Q: What is the target, and where does the antibody sit on it?

A: It is a PIN domain ribonuclease of the VapC toxin family, from Candidatus Aerophobetes. The site is mostly helical, with a hydrophobic patch bordered by charged side chains. Every structure and every effect on binding here is a computed prediction, not a measurement.

Q: The target sequence is: MIFIDANIVMYAVGRPHRYKEACARIIVDISEGKIPTVTDCEILQEILYRYWYIRELEKGLQVFEDFQNLVPKIFPIGREDLIESAQILRENFPVSPRDALHVAVMRNNGVNSILSTDTHFDLIPRIQRKDPLTMSDESV

The starting antibody Fv is: VH: EVQLVESGGGLVQPGGSLRLSCAASGFNILLAETHWVRQAPGKGLEWVGAINPIKGTINYADSVKGRFTISADTSKNTAYLQMNSLRAEDTAVYYCARGISFGDLIFILYWGQGTLVTVSS VL: DIQMTQSPSSLSASVGDRVTITCRASQVINSRLAWYQQKPGKAPKLLIYAASTLFSGVPSRFSGSGSGTDFTLTISSLQPEDFATYYCQQYYSSLYTFGQGTKVEIK

Predicted structure:
Amino acid sequence: MIFIDANIVMYAVGRPHRYKEACARIIVDISEGKIPTVTDCEILQEILYRYWYIRELEKGLQVFEDFQNLVPKIFPIGREDLIESAQILRENFPVSPRDALHVAVMRNNGVNSILSTDTHFDLIPRIQRKDPLTMSDESV
Amino acid sequence: EVQLVESGGGLVQPGGSLRLSCAASGFNILLAETHWVRQAPGKGLEWVGAINPIKGTINYADSVKGRFTISADTSKNTAYLQMNSLRAEDTAVYYCARGISFGDLIFILYWGQGTLVTVSS
Amino acid sequence: DIQMTQSPSSLSASVGDRVTITCRASQVINSRLAWYQQKPGKAPKLLIYAASTLFSGVPSRFSGSGSGTDFTLTISSLQPEDFATYYCQQYYSSLYTFGQGTKVEIK
């Protein structure tokens, strides 16, 4: 099980970028069942917010619908996840409160890998970040 | 694994009708665009139309609009191409194909084996 | 309607040659372009999507480039199994269109 970060989705459908091609391939691979993926409800809100912020809400609503139909398991966010995220912030890892919440959801659900372009996840114990540029090696 | 299997092709007279079936396995047709593409003998590929069940859209090439109808039965994981008022120029191998539909990332991934439709008297 | 024009319509090449096929769209389609390979009597196979992304299992000798209106498929070292017809296809519009095809023949 691999947790999918919002940046994978946004690069896959965004303007030309060095991550776009790799992220688009990841979306295809997920749709084929080659990558068993999960995410959480905060990722869905993050997608809506980020597209709204850049004044592309119509696209954001489309991506929101497509992403939740693509990923078979989307964890809810509960009080226990927020409590765990606060504990992660006390551990003084260099993560934002939002990223700490994703880590908390991962921990509370036994998910140890995250697919993300954000290298700050490399600094978190027991979390293995998968870089989209090297994911071609997981075609098994 | 993703598979699409077309059936229902055959010989039909001009003005006749046929219904082609596209049985999908390895994916849910609700989560993808299903395309129909045809290829006349010795010719290139021609897109016929597509259904996107998520968005509730169906689009047709001008050459078949009004004569052909695309539908899907999600309980059978099957798409259909109803062809009416058939003409000789509709003679082709008909493929169904799975597209990905994700934001602006929309393209055709997998193709069936094709089924031959011959329209002649 | 977005027209896709491929060049050349056919070419002859030897095993080991570098082959370049171009595809031009009648309007900007960003990176919403795919390349397909078709052998006689067979269904087309996806090679490249998003203009330059290799589909799973496609040999690395295939590459795609371009954005906007001008796109290129390159085969860096042609192999015997690569003799086929190649099609580009836009998916920018809801009315999809293919190029007319490029036949790659053995010489």

How are residues named?

A: H: and L: mark the heavy and light chains, and target residues have no prefix. Numbering runs sequentially along each chain. Each mutant is built on, and compared with, the best design so far.

Q: True or false: the H:Y110F mutant is predicted to bind less tightly than the starting design.

A: True, by a wide margin. In CDR-H3, H:Y110 lies against E32 and hydrogen-bonds to it. Phenylalanine lacks the hydroxyl, which suggests that this polar link matters, but the mutant has no reliable pose to inspect.

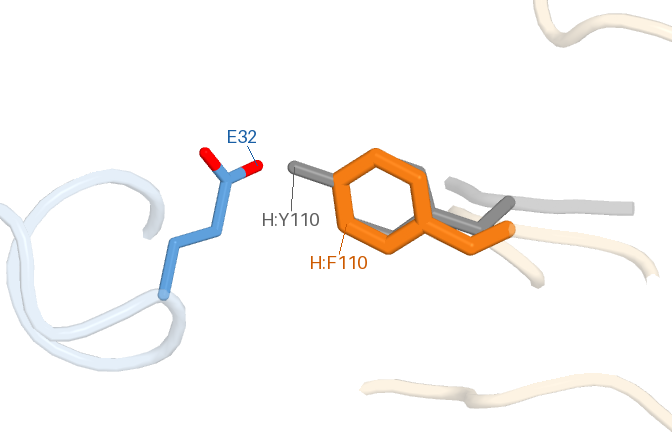
H:Y110F beside E32, with the old side chain gray, the new one orange and the target blue. Here and below, any dashes link polar atoms that lie close in one sampled model; the discussion ignores those that don't recur across predictions.

Q: Is predicted binding lower or higher after L:T53I?

A: Higher, so the substitution stays. This CDR-L2 threonine only grazes E21 and R25, whereas isoleucine rests against E21, probably using the hydrocarbon part of the glutamate. Elsewhere, H:D104 gains a salt bridge with K20, and the L:L54 backbone a hydrogen bond to R25.

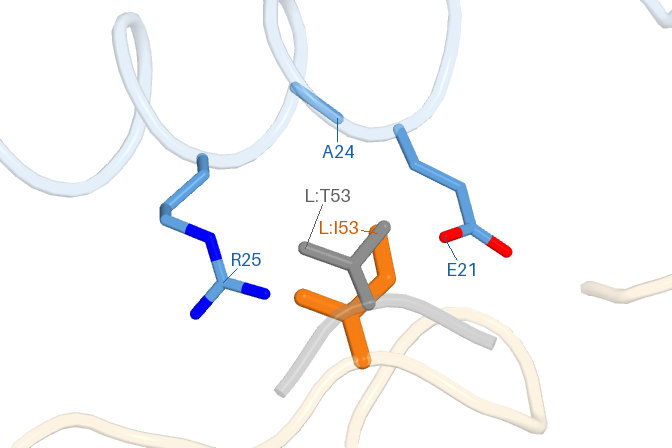
L:T53I with E21, A24 and R25.

Q: Would H:T34V, H:D104I and L:R32Q together be a step backward?

A: No, a predicted step forward, and all three are kept. In CDR-H3, H:D104I trades the K20 salt bridge for hydrophobic contact with V13. The other two, in CDR-H1 and CDR-L1, have no lasting target contact before or after. Covering V13 is a plausible benefit, though no substitution is tested alone.

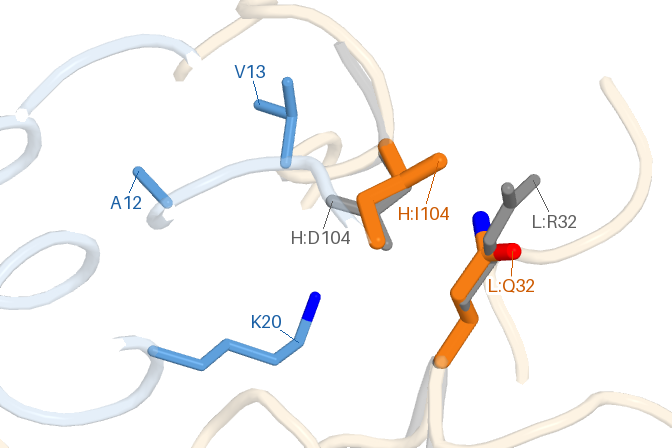
H:D104I and L:R32Q with A12, V13 and K20.

Q: True or false: combining H:G103H, H:Y110H and L:I53Q weakens predicted binding.

A: True, and greatly. H:H103 keeps glycine's backbone hydrogen bond to D66, adds one to Q62, and leans on V13, K59 and Q62. H:H110 still bonds to E32, and L:Q53 adds a hydrogen bond to E21. These contacts do not explain the loss.

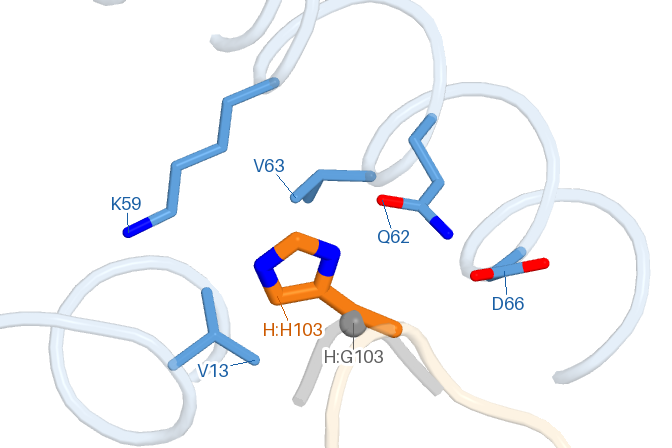
H:G103H with V13, K59, Q62, V63 and D66.

Q: Is binding expected to fall or rise with L:N30D, L:S31D and L:S52Y?

A: To rise, making this the best design so far. In CDR-L1, L:D31 forms a salt bridge with K20 where serine had no stable contact, while position 30 stays unengaged. In CDR-L2, L:Y52 replaces serine's hydrogen bond to E21 with packing. H:L105 also reaches V13, though L:F55 loosens from E32. Giving K20 an acidic partner again may help, but the credit belongs to the set.

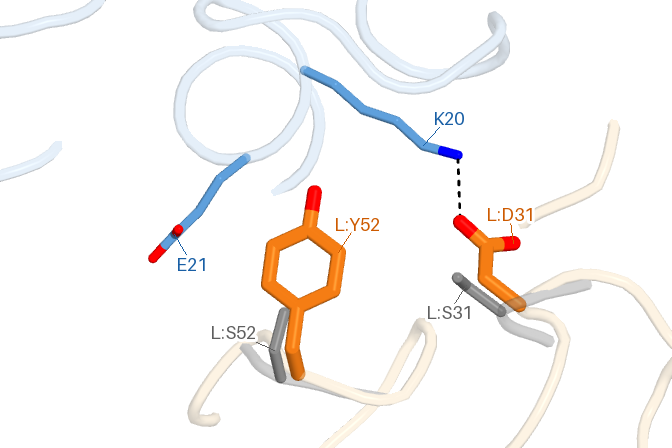
L:S52Y and L:S31D with K20 and E21.

Q: Would L:D31E, L:L54Q and L:F55I set the binder back?

A: Yes, predicted binding worsens sharply. L:E31 keeps the charge but loses the K20 salt bridge and lies against P16, so side-chain length may matter. L:Q54 retains the backbone bond to R25, while L:I55 gives up phenylalanine's light touch on V28 and E32. Any of the three could contribute.

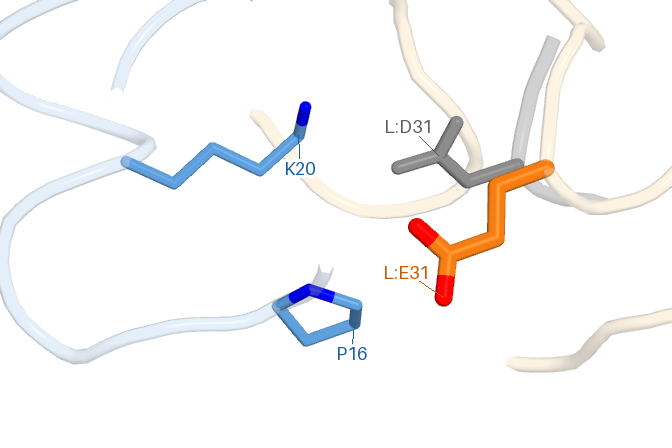
L:D31E with P16 and K20.

Q: True or false: H:G103L alone is predicted to bind less tightly than the best design so far.

A: True. Leucine keeps the backbone bond to D66 and adds contact with V13, K59, Q62 and V63. H:K55 reaches E65, but H:L105 leaves V13. The loop may need glycine's small size or backbone freedom more than extra contact.

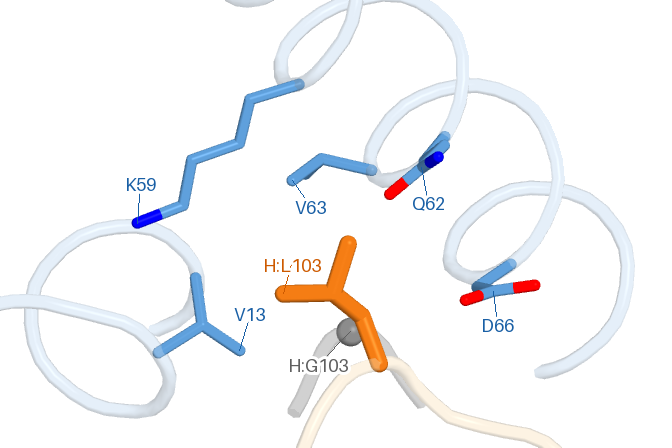
H:G103L with V13, K59, Q62, V63 and D66.

Q: Does L:Y96R lower or raise predicted binding?

A: It raises it, and is carried forward. Neither residue at this CDR-L3 position has a persistent target contact. H:K55 gains contact with E65 and H:L105 loses it with A24, so the effect may be indirect; the contacts give no clear reason.

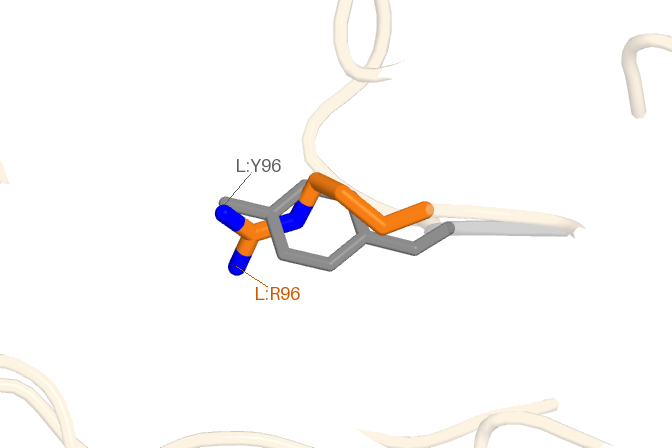
L:Y96R, with no target residue close enough to draw.

Q: Would H:F107Y, L:Y52D and L:I53E be a step backward?

A: Yes, a large one in the prediction. H:F107Y, in CDR-H3, skims V28 either way. L:D52 loses tyrosine's contact with E21, and L:E53 lies against K20 instead of E21 and R25. The pose shifts: H:R98 gains a salt bridge with E32, but the one between L:D31 and K20 disappears. Two new acids near E21 may be repelled by it.

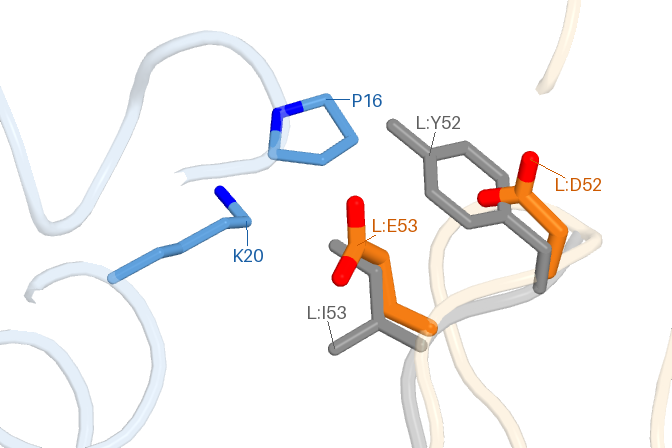
L:I53E and L:Y52D with P16 and K20, the old binder overlaid on the new pose.

Q: True or false: H:R98L is expected to weaken binding.

A: True. At the base of CDR-H3, arginine hydrogen-bonds to the backbone of S31. Leucine's side chain cannot do that and makes no regular target contact. New packing of H:F27 on S31 and H:L105 on A24 apparently does not compensate.

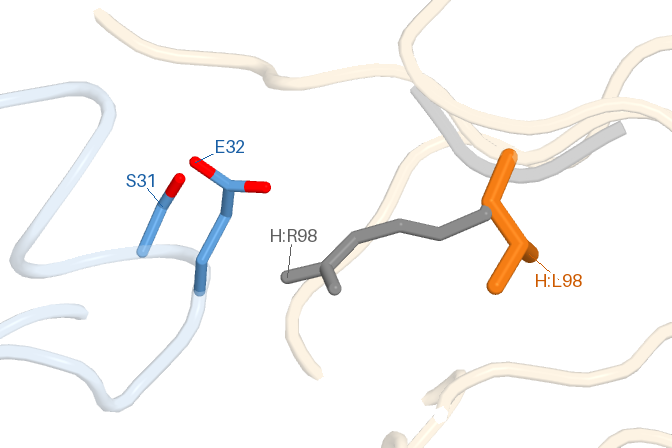
H:R98L with S31 and E32.

Q: Is predicted binding lower or higher with H:F102L, L:L54F and L:S56K?

A: Much lower. H:F102, in CDR-H3, nestles among V9, V13, I27, D66, F67 and L70; the smaller leucine misses L70. H:L105 moves from I27 to A12. In CDR-L2, L:F54 keeps the backbone bond to R25, but L:K56 replaces serine's hydrogen bond to K34 with a nearby like charge. Poorer filling and repulsion are both plausible causes.

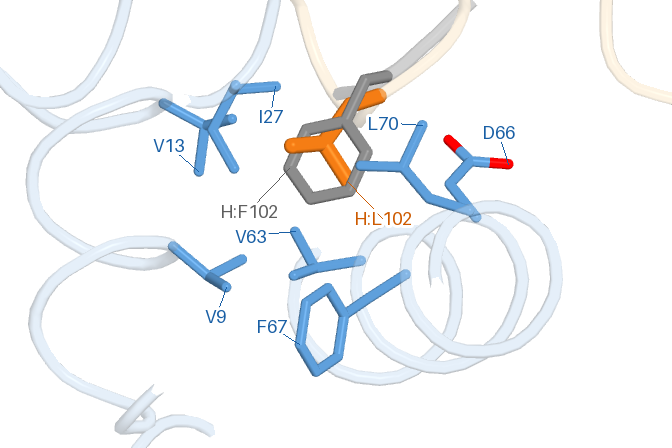
H:F102L with V9, V13, I27, V63, D66, F67 and L70.

Q: Would L:Y49N be a setback?

A: Yes, a severe predicted one. This framework tyrosine covers V28, and the smaller, polar asparagine loses that contact. Although H:R98 gains bonds to S31 and E32, H:I100 leaves S31, H:K55 leaves E65, and the L:D31 salt bridge breaks. The ring probably helps seat the whole antibody.

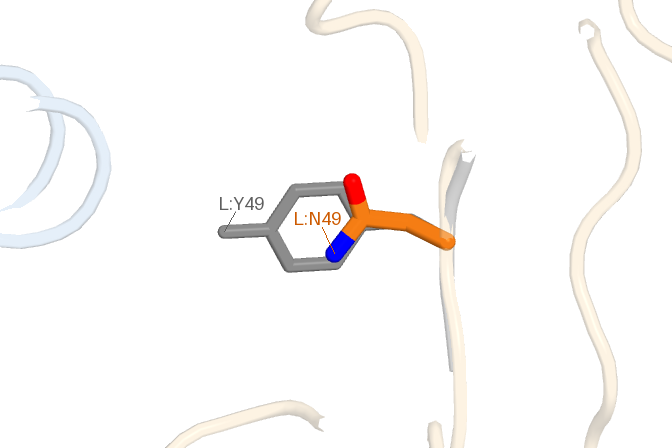
L:Y49N, with the old binder overlaid on the new pose and no target residue close enough to draw.

Q: True or false: the L:D31P mutant is modelled as a weaker binder.

A: True. Uncharged proline loses the K20 salt bridge and offers no contact in return. That supports a role for aspartate, although proline may also alter the loop's shape.

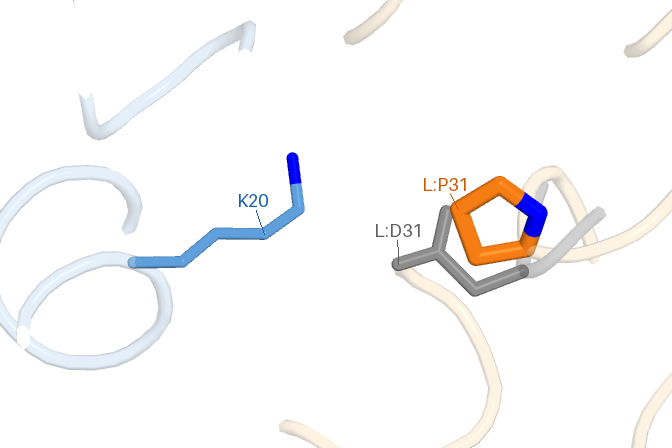
L:D31P with K20.

Q: Do H:S101L, H:F102L and H:L109N move predicted binding down or up?

A: Far down. All three are in CDR-H3. Position 101 just brushes D66 either way, and H:L109N shifts a faint contact from V28 and S31 to S31 and E32. H:L102 again misses L70. H:L31 gains N69 and H:L105 gains A12, while H:K55 loses E65. The missing phenylalanine ring is a suspect, but is not isolated.

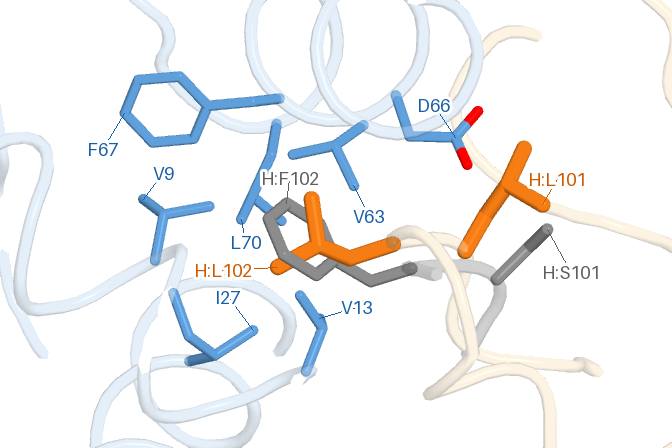
H:F102L and H:S101L with V9, V13, I27, V63, D66, F67 and L70.

Q: Would H:F102L, H:G103S and L:F55Q take the design backward?

A: Yes, a long way, by prediction. H:L102 falls short of L70, L:Q55 loses phenylalanine's packing on E32, and L:Y52 comes off E21. H:S103 keeps the D66 backbone bond, touches V13 and hydrogen-bonds to Q62, but that apparently cannot offset the losses, and replacing glycine may itself cost something.

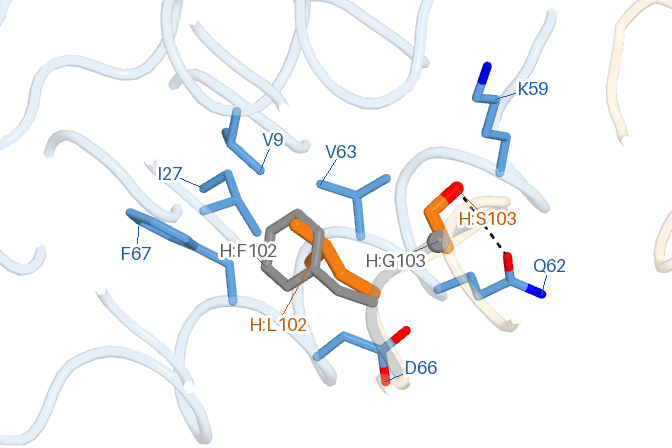
H:F102L and H:G103S with V9, I27, K59, Q62, V63, D66 and F67.

Q: True or false: H:S101G reduces predicted binding.

A: True. Serine and glycine both make only marginal contact with D66, so contacts do not account for it. A second glycine near H:G103 might leave the loop too flexible.

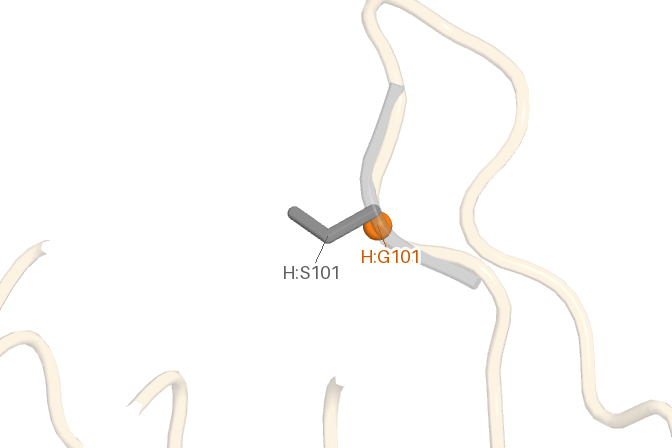
H:S101G, with no target residue close enough to draw.

Q: Which design comes out best overall?

A: The one carrying H:T34V, H:D104I, L:N30D, L:S31D, L:R32Q, L:S52Y, L:T53I and L:Y96R. It is predicted to bind far better than the start, with a confidently modelled interface.

Its sequence is: VH: EVQLVESGGGLVQPGGSLRLSCAASGFNILLAEVHWVRQAPGKGLEWVGAINPIKGTINYADSVKGRFTISADTSKNTAYLQMNSLRAEDTAVYYCARGISFGILIFILYWGQGTLVTVSS VL: DIQMTQSPSSLSASVGDRVTITCRASQVIDDQLAWYQQKPGKAPKLLIYAAYILFSGVPSRFSGSGSGTDFTLTISSLQPEDFATYYCQQYYSSLRTFGQGTKVEIK

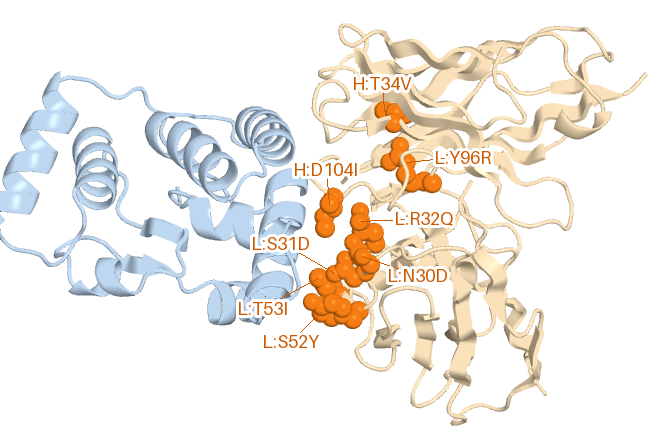
The whole final complex, with the target pale blue, the binder pale orange and side chains that differ from the start as orange spheres.

Q: What does this target want from a binder?

A: The predictions favor hydrophobic CDR-H3 side chains on the patch around V13 and I27: H:F102 reaching to L70, with H:I104 and H:L105 beside it, and glycine at H:103. V28 suits the aromatic L:Y49, and E21 suits packing from L:Y52 and L:I53. Around the edge, they favor specific polar partners: H:Y110 for E32, H:R98 for the S31 backbone, L:D31 for K20 and L:S56 for K34. L:R96 and H:S101 are preferred too, despite little or no direct contact.

Single substitutions argue against removing the H:Y110 hydroxyl, the L:Y49 ring or the charged groups of H:R98 and L:D31, and against bulk at H:103. Combined ones suggest, less firmly, avoiding a smaller residue at H:102, acids beside E21 and a positive charge beside K34.